# Fitting a nanobody to a ProQ/FinO domain

A surface that mixes hydrophobic and charged side chains poses an awkward problem: a binder must cover the greasy patches without burying a charge or a backbone polar group unpaired. The target here, a ProQ/FinO domain protein from unclassified Zobellviridae, presented such a mixture across helices, strands and loops. All structures and outcomes below are model predictions, plausible but not verified by experiment.

Target: MTLKGFRNYKRNIATLLSEFPMLLGTKDNPNVLSVGVLDDIKEHSAIPNYILKDVLNVWCSRIEYHRSMVSKGAFRWIDYSGVKPVLRVGKLPQSRKVWAWSQLGKRALNNPNVVVKYELYKLDNPLEQPRW

Starting nanobody: QVQLQESGGGLEQPGGSLRLSCATSGVISNIVRIGWYRQAPGKQRELVATFEEDGSTYYADFVEGRFTISRDNAKNTVYLQMNGLRPEDTAVYYCHALKDSGNPVSGDNYWGQGTQVTVSS

Folding the sequences together gives this model.
Amino acid sequence: MTLKGFRNYKRNIATLLSEFPMLLGTKDNPNVLSVGVLDDIKEHSAIPNYILKDVLNVWCSRIEYHRSMVSKGAFRWIDYSGVKPVLRVGKLPQSRKVWAWSQLGKRALNNPNVVVKYELYKLDNPLEQPRW
Amino acid sequence: QVQLQESGGGLEQPGGSLRLSCATSGVISNIVRIGWYRQAPGKQRELVATFEEDGSTYYADFVEGRFTISRDNAKNTVYLQMNGLRPEDTAVYYCHALKDSGNPVSGDNYWGQGTQVTVSS
């Protein structure tokens, strides 16, 4: 990320955190977002859609976000289909936690000072997904 | 590519029932939301019912317990059972799927062609 790109990111994420605080959480304690969240909020942010996607991708790639995926059991989104927007909370599927745990494991392999209890999740995390 | 094919719409009397079907085909892996929207003439398309990523169901407030979303995984089909139909339920009903595109916060949207539901007084 360039220095200009980093400054643009910092400004844009501050805007998003101001626009959707209950959705996003905080820098050090982020909330987990649904896969569809960009489509849910794109008409409701001052940030242009293409910038919004890039900012969210950076936000969701942080170790803090992956840690939240492992530690929190829920994901959030905003439902604009009714008269008023409604913050909704869904149960985070175990497959998403396992994926995040694998990302943390990759970080630990690249940095031996990072300790991740990776194997315990495989024994305690039955797969949940719709049958399609 | 995901293809969505709706069926089961038609004309019904107030208080009547209809069952809509949405057959899914093509590359159906990684669907994270699937459900029903509707659009009446001159109105915005609005959510009726959906399965979210965790398998939980969500209904718009106007459903008021009258509709039930369900699925048959062996047939790759999603249903909307519509009971207690009212004239205001008259709309084109669309099947919608959101597919995980590899982006953590943005999916690919797929829509069926729609099926007309008409409730005449």

Numbering is sequential along each chain rather than by an antibody scheme. Every mutation was in the nanobody and was made on the running best, initially the starting design, which could not be placed reliably on the target.

## Asp54Tyr

The first variant put an aromatic ring in place of a CDR2 carboxylate that had no assignable partner. Its predicted effect on binding was unfavorable. It had no dependable pose either, so contacts could not explain the loss.

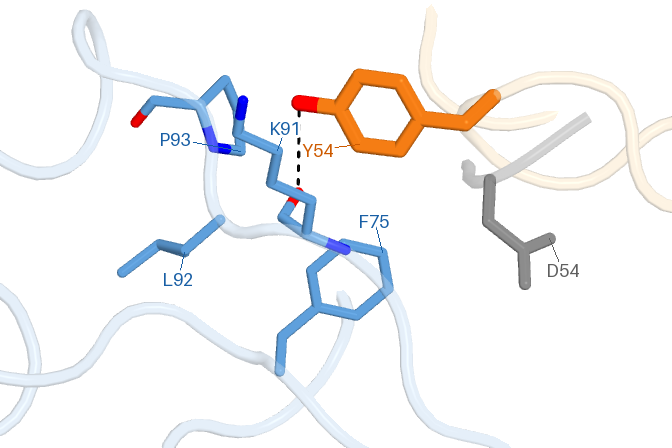
Asp54Tyr near target Phe75, Lys91 and Pro93, with the old binder superposed on the new pose, the old side chain gray, the new one orange and target residues blue. Each close-up shows one of several predicted models, with close polar atoms joined by dashes; some don't hold up in repeat predictions, and the text doesn't count them.

## Ile31Arg + Ser106Gly

These mutations added a charge to CDR1 and removed a side chain from CDR3, both at positions without known contacts. The variant was predicted to underperform the running best. Its placement remained uncertain, and neither mutation could be singled out.

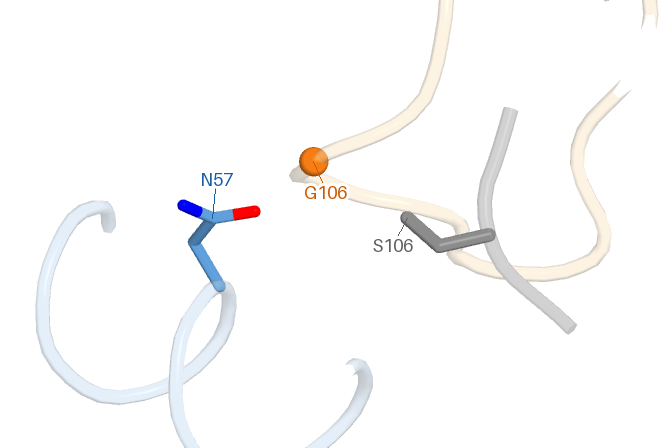
Ser106Gly near target Asn57, with the old binder superposed on the new pose.

## Asn103Ser

Asn103 in CDR3, also without a defined partner, became a shorter polar residue. The modelled bond with the target was stronger, and this variant became the running best. A credible pose emerged, with Ser103 hydrogen-bonded to Asn57 on a target helix. The small hydroxyl may have fitted where the longer amide could not.

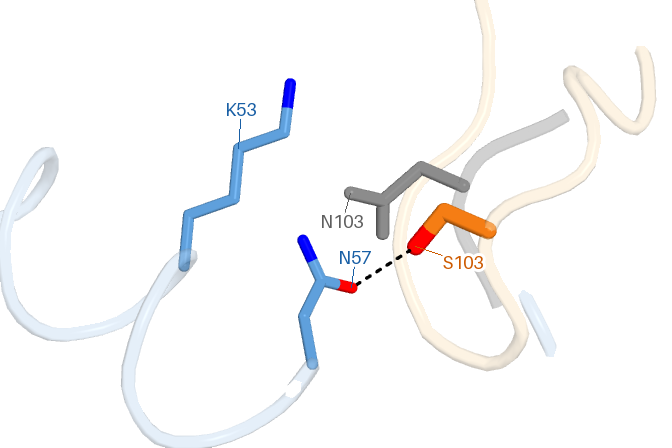
Asn103Ser beside target Lys53 and Asn57.

## Tyr58Arg + Asp100Leu

Tyr58 in CDR2 lay against target Trp77 and Arg88, while Asp100 in CDR3 grazed target Val35. With both replaced, the nanobody was expected to grip about as tightly as before, so the running best stood.

Arg58 formed a salt bridge with target Asp79, and Leu100 met target Val35 and Trp99. However, binder Val105 lost its backbone hydrogen bond to target Leu38, and other packing was rearranged. Gains and losses apparently cancelled.

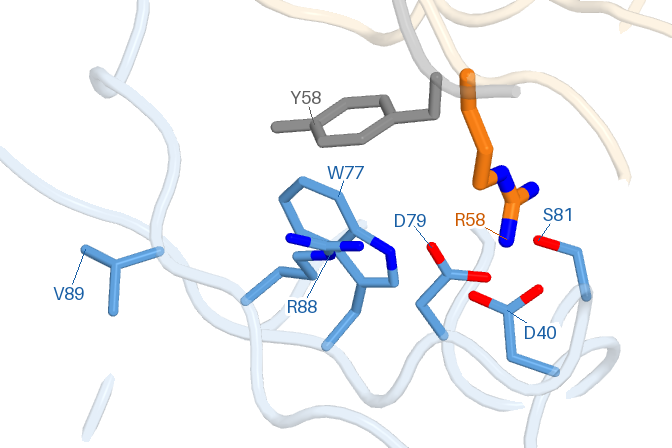
Tyr58Arg among target Trp77, Asp79 and Arg88.

## Glu53Asp + Tyr58Trp + Ser103Leu + Val105Met

In CDR2, Glu53 touched target Phe75 and Pro93 and paired with Arg96, while Tyr58 met Trp77 and Arg88. In CDR3, Ser103 bonded to target Asn57, and Val105 nestled among Leu33, Val37 and Leu56.

The target was predicted to find this variant a far looser partner, and no reliable pose survived. Shortening the acid, removing the hydroxyl or enlarging either packed side chain could each have contributed.

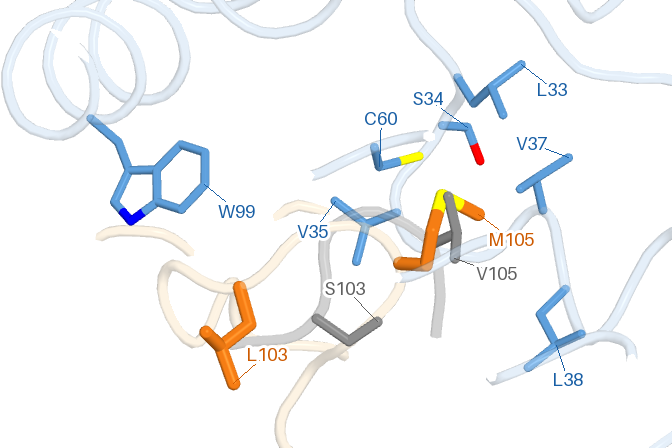
Val105Met and Ser103Leu near target Leu33, Val37, Leu38 and Cys60.

## Asp54Thr + Tyr58Leu

Asp54 contacted target Phe75, Gly90 and Lys91, hydrogen-bonding to the lysine's backbone, and Tyr58 still rested on Trp77 and Arg88. With both replaced, the computed interaction was greatly strengthened, giving a new running best.

Thr54 touched target Lys91 and Pro93, Leu58 kept only Arg88, and the pose shifted. Binder Arg33 gave up a salt bridge with target Asp40 and settled against Trp77, while framework Tyr37 and Leu47 made new interactions with target Ser81. Removing the tyrosine ring may have allowed this reseating, though this variant alone could not separate the mutations.

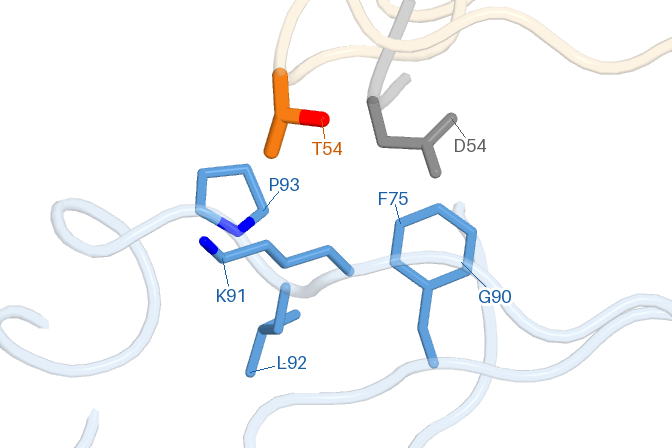
Asp54Thr beside target Phe75, Lys91 and Pro93.

## Tyr59Trp + Gly107Leu

Tyr59 in CDR2 only brushed target Arg88, and Gly107 in CDR3 skimmed Val35, Gly36 and Asp39. Enlarging both was predicted to be very unfavorable for binding, and the pose became uncertain. A glycine with few contacts can still provide clearance or an unusual backbone conformation, although the tryptophan might equally have been responsible.

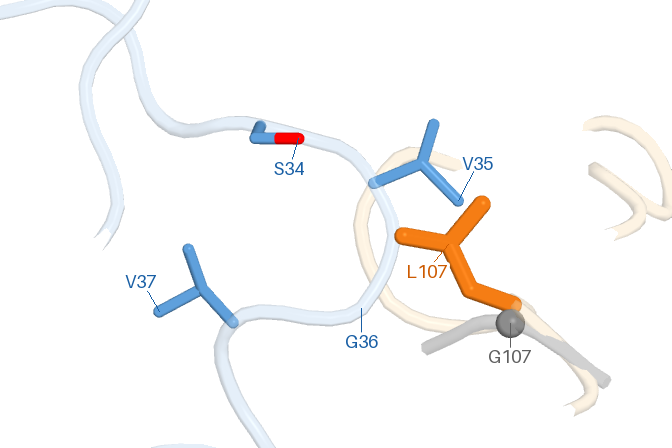
Gly107Leu near target Val35 and Gly36, with the variant superposed on the earlier pose.

## Thr50Val + Thr54Asp + Ser56Asn + Asp100Glu

In CDR2, Thr50 and Ser56 had no persistent partners, and Thr54 touched target Lys91 and Pro93. Asp100 now lay against target Val35 and paired with Arg96. The variant was predicted to outperform the running best and replaced it.

Val50 stayed out of contact, Asp54 met target Lys91, and Asn56 grazed it. Glu100 kept both partners of the aspartate, perhaps reaching them more comfortably. Elsewhere, binder Arg45 gained a backbone hydrogen bond to target Gly82, Leu47 reached target Trp77, and Glu52 reached target Phe75. The credit belonged to the set as a whole.

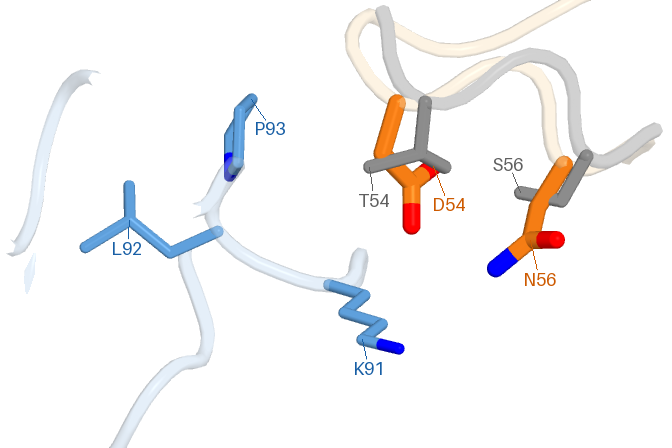
Thr54Asp and Ser56Asn near target Lys91, Leu92 and Pro93.

## Arg33Met + Leu98Pro + Ser103Asp + Gly107Leu

Arg33 in CDR1 hydrogen-bonded to target Ser34 and lay against Trp77. In CDR3, Leu98 covered target Val35 and Gly36, Gly107 skimmed the same loop, and Ser103 bonded to Asn57. The variant's modelled bond with the target was much weaker, with no trustworthy pose. Lost polar contacts or a backbone constrained by proline were among the possible causes.

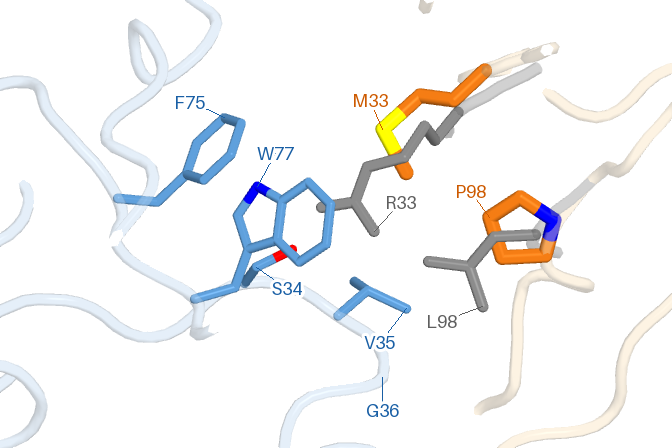
Arg33Met and Leu98Pro near target Ser34, Val35 and Trp77, with the variant superposed on the earlier pose.

## Pro104Arg

Pro104 in CDR3 rested on target Cys60. With arginine there, the expected grip was about the same, and proline was retained. Arg104 sat near the like charge of target Arg96, binder Leu98 lost target Gly36, and binder Glu53 gained target Phe75. The position seemed tolerant, perhaps because a flexible side chain could ease the repulsion.

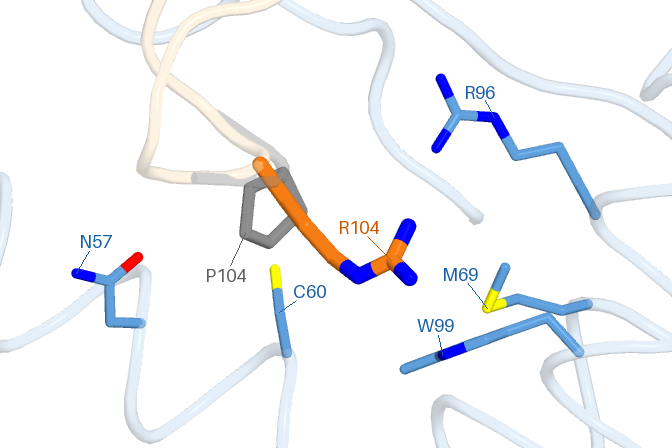
Pro104Arg near target Cys60, Arg96 and Trp99.

## Glu52Arg + Leu58Phe + Pro104Arg + Gly107Ile

Glu52 in CDR2 touched target Phe75 and hydrogen-bonded to Trp77. Leu58 met target Arg88, Pro104 met Cys60, and Gly107 lay by the Val35 loop. The target was predicted to find the variant a much looser partner, and its placement was unreliable. Since Pro104Arg alone had been tolerated, suspicion fell on the charge reversal at 52 and the added bulk at 58 and 107.

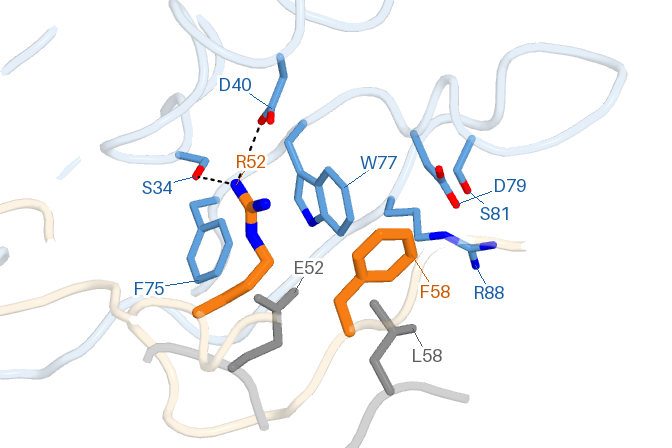
Glu52Arg and Leu58Phe near target Phe75, Trp77 and Arg88.

## Arg33Lys

This mutation kept the positive charge of the residue bridging target Ser34 and Trp77. The computed interaction was severely undermined. Lys33 made no bond to Ser34 and scarcely reached Trp77. CDR2 picked up contacts, but framework Tyr37, Arg45 and Leu47 each lost one. Charge alone seemed insufficient, probably because arginine's flat guanidinium can lie against a ring while donating a hydrogen bond.

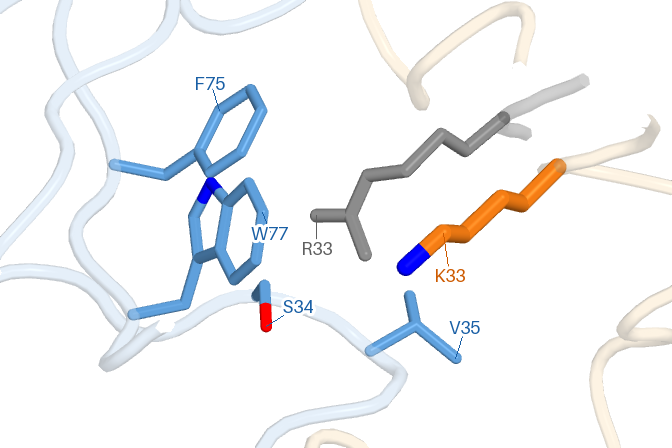
Arg33Lys beside target Ser34 and Trp77.

## Arg33Trp + Glu100Gln + Val105Tyr + Ser106Glu

Arg33 held target Ser34 and Trp77, and Glu100 paired with Arg96. Val105 hydrogen-bonded through its backbone to target Gly36, Val37 and Leu38, its side chain against Leu38 and Leu56, while Ser106 lightly touched that segment and Lys53.

The predicted effect was strongly unfavorable, and no dependable pose remained. The mutations removed the guanidinium, neutralized a salt-bridging acid and probably crowded the backbone pairing, but their shares could not be separated.

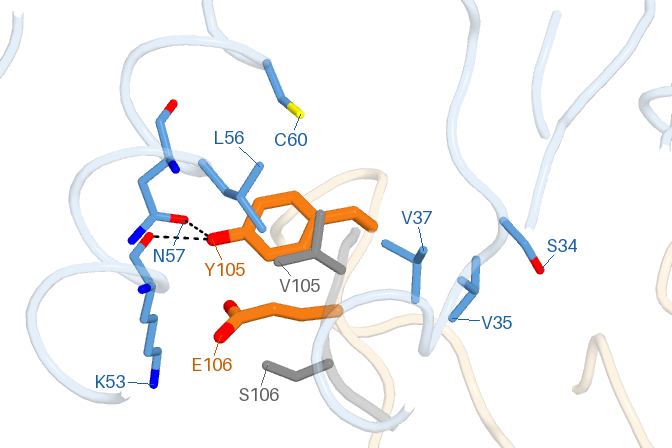
Val105Tyr and Ser106Glu near target Val37, Lys53 and Leu56.

## Leu58Tyr

Leu58, resting on target Arg88, was returned to the original tyrosine. The variant was predicted to underperform the running best by a wide margin.

Tyr58 regained target Trp77, and binder Arg33 swapped its bond with target Ser34 for the old salt bridge to Asp40. Binder Tyr37 and Arg45 lost target Ser81 and Gly82. The ring apparently favored a poorer seating despite touching more, suggesting that Tyr58Leu had driven much of the earlier gain.

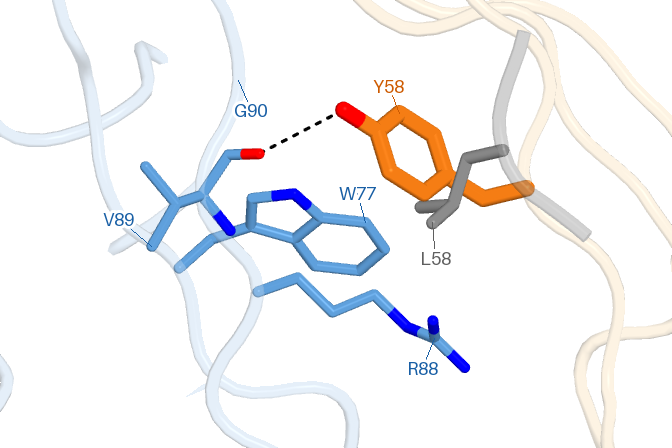
Leu58Tyr beside target Trp77 and Arg88.

## Asp54Tyr on the docked design

This mutation was revisited with Asp54 now lying against target Lys91. The modelled bond with the target was weaker. Tyr54 left the lysine, met target Pro93 and hydrogen-bonded to Ser95. Those contacts seemingly did not repay losing a small, acidic neighbor for Lys91.

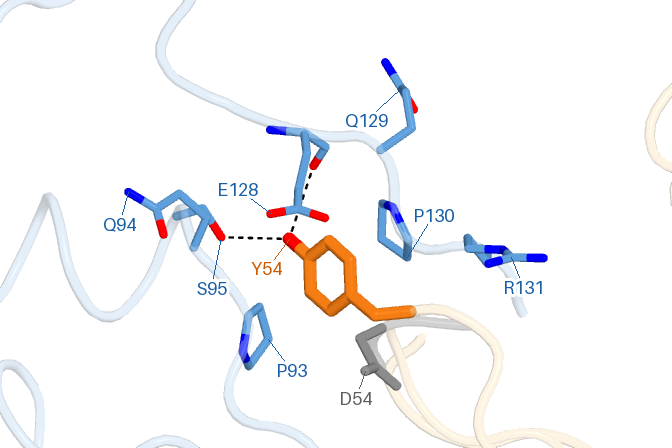
Asp54Tyr near target Pro93, Gln94 and Ser95.

## Asp54Tyr + Leu58Asn + Ser103Leu + Pro104Ile

The original residues contacted target Lys91, Arg88, Asn57 and Cys60, respectively. With them replaced, the nanobody was expected to grip more loosely.

Tyr54 met target Pro93, and Asn58 kept Arg88 while bonding to the Val89 backbone. Leu103 lost the hydrogen bond to target Asn57, and both it and Ile104 made only glancing contacts. Binder Arg45 also lost target Gly82. Asp54Tyr had been costly alone, so the other mutations could not be judged individually.

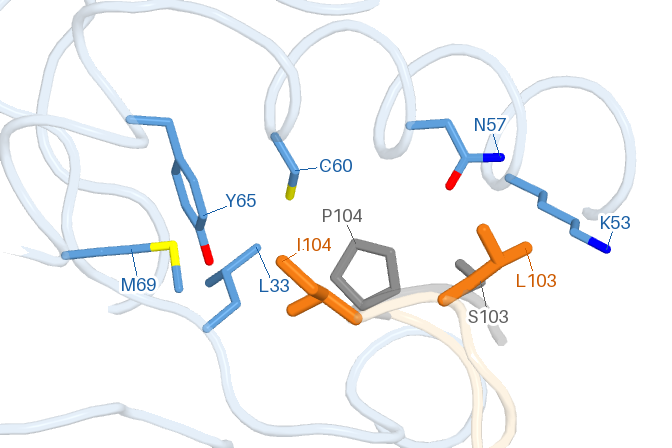
Pro104Ile and Ser103Leu near target Lys53, Asn57 and Cys60.

## Ile28Thr + Ser29Phe

Neither of these CDR1 residues had a lasting target contact. The target was predicted to find the variant an essentially unchanged partner, and it was not carried forward. The new side chains also stayed clear of the interface, which probably explained the indifference.

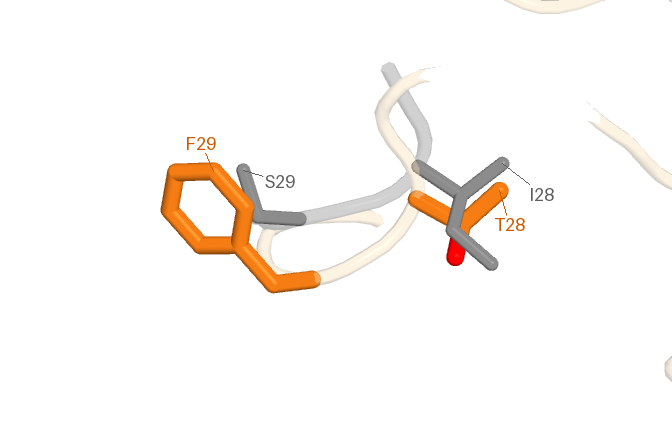
Ser29Phe and Ile28Thr, with no target residue close enough to draw.

## Arg33Met

Here methionine alone replaced the arginine that engaged target Ser34 and Trp77. The computed interaction was badly undermined, and the pose was no longer reliable. Methionine is long but lacks a planar hydrogen-bond donor, so the result supported the inference drawn from lysine.

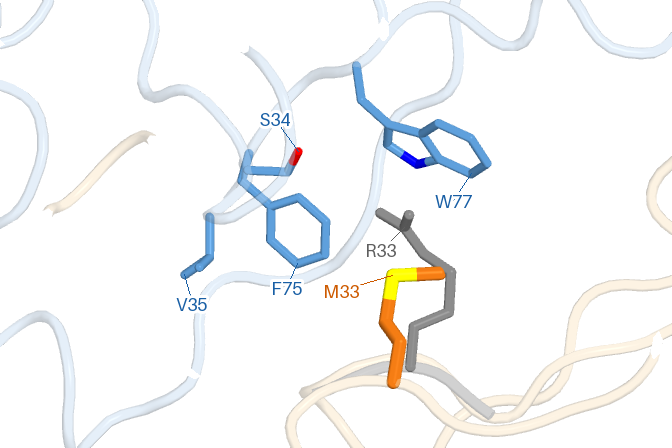
Arg33Met near target Ser34, Phe75 and Trp77.

## The best design and what the target wants

The best design carried Thr50Val + Ser56Asn + Tyr58Leu + Asp100Glu + Asn103Ser, with position 54 back at aspartate. It had a confidently modelled interface and was predicted to bind far better than the start.

Final nanobody: QVQLQESGGGLEQPGGSLRLSCATSGVISNIVRIGWYRQAPGKQRELVAVFEEDGNTLYADFVEGRFTISRDNAKNTVYLQMNGLRPEDTAVYYCHALKESGSPVSGDNYWGQGTQVTVSS

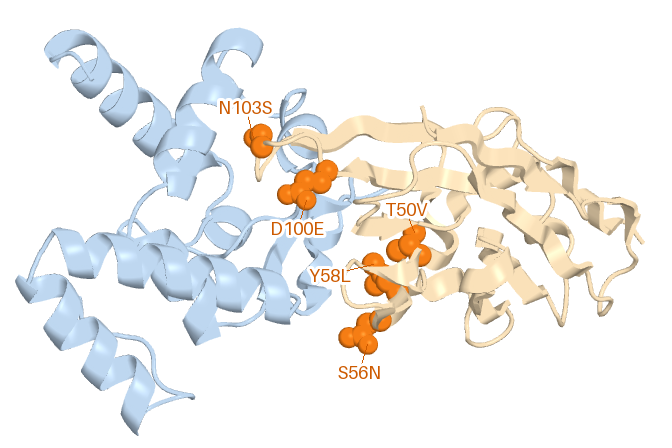
The final complex, with the target pale blue, the binder pale orange and side chains that differ from the start as orange spheres.

The predictions favored three binder side chains most clearly, each tested by a single mutation: arginine at 33 to span target Ser34 and Trp77, leucine rather than tyrosine at 58 against target Arg88, and serine at 103 to bond with target Asn57. Beside target Lys91, aspartate at 54 was preferred to tyrosine.

Other preferences rested on modelled contacts and combined mutations. Binder Glu53 and Glu100 supplied acids for target Arg96, and Glu52 an acceptor for Trp77. Hydrophobic Val32 and Leu98 covered target Val35, while compact Val105 paired its backbone with target Gly36 through Leu38, and Asn109 bonded to target Asp39. Framework Tyr37, Arg45 and Leu47 held the target's Ser81–Gly82 loop.

The predictions argued against replacing Arg33, even with lysine, and against tyrosine at 54 or 58. Bulk at 105 or 107 was suspect, though never tested alone, whereas 28, 29 and 104 tolerated the substitutions tried there in isolation from other sites. Overall, they favored side chains that let the framework and loops sit on the target together over those that merely added local contacts.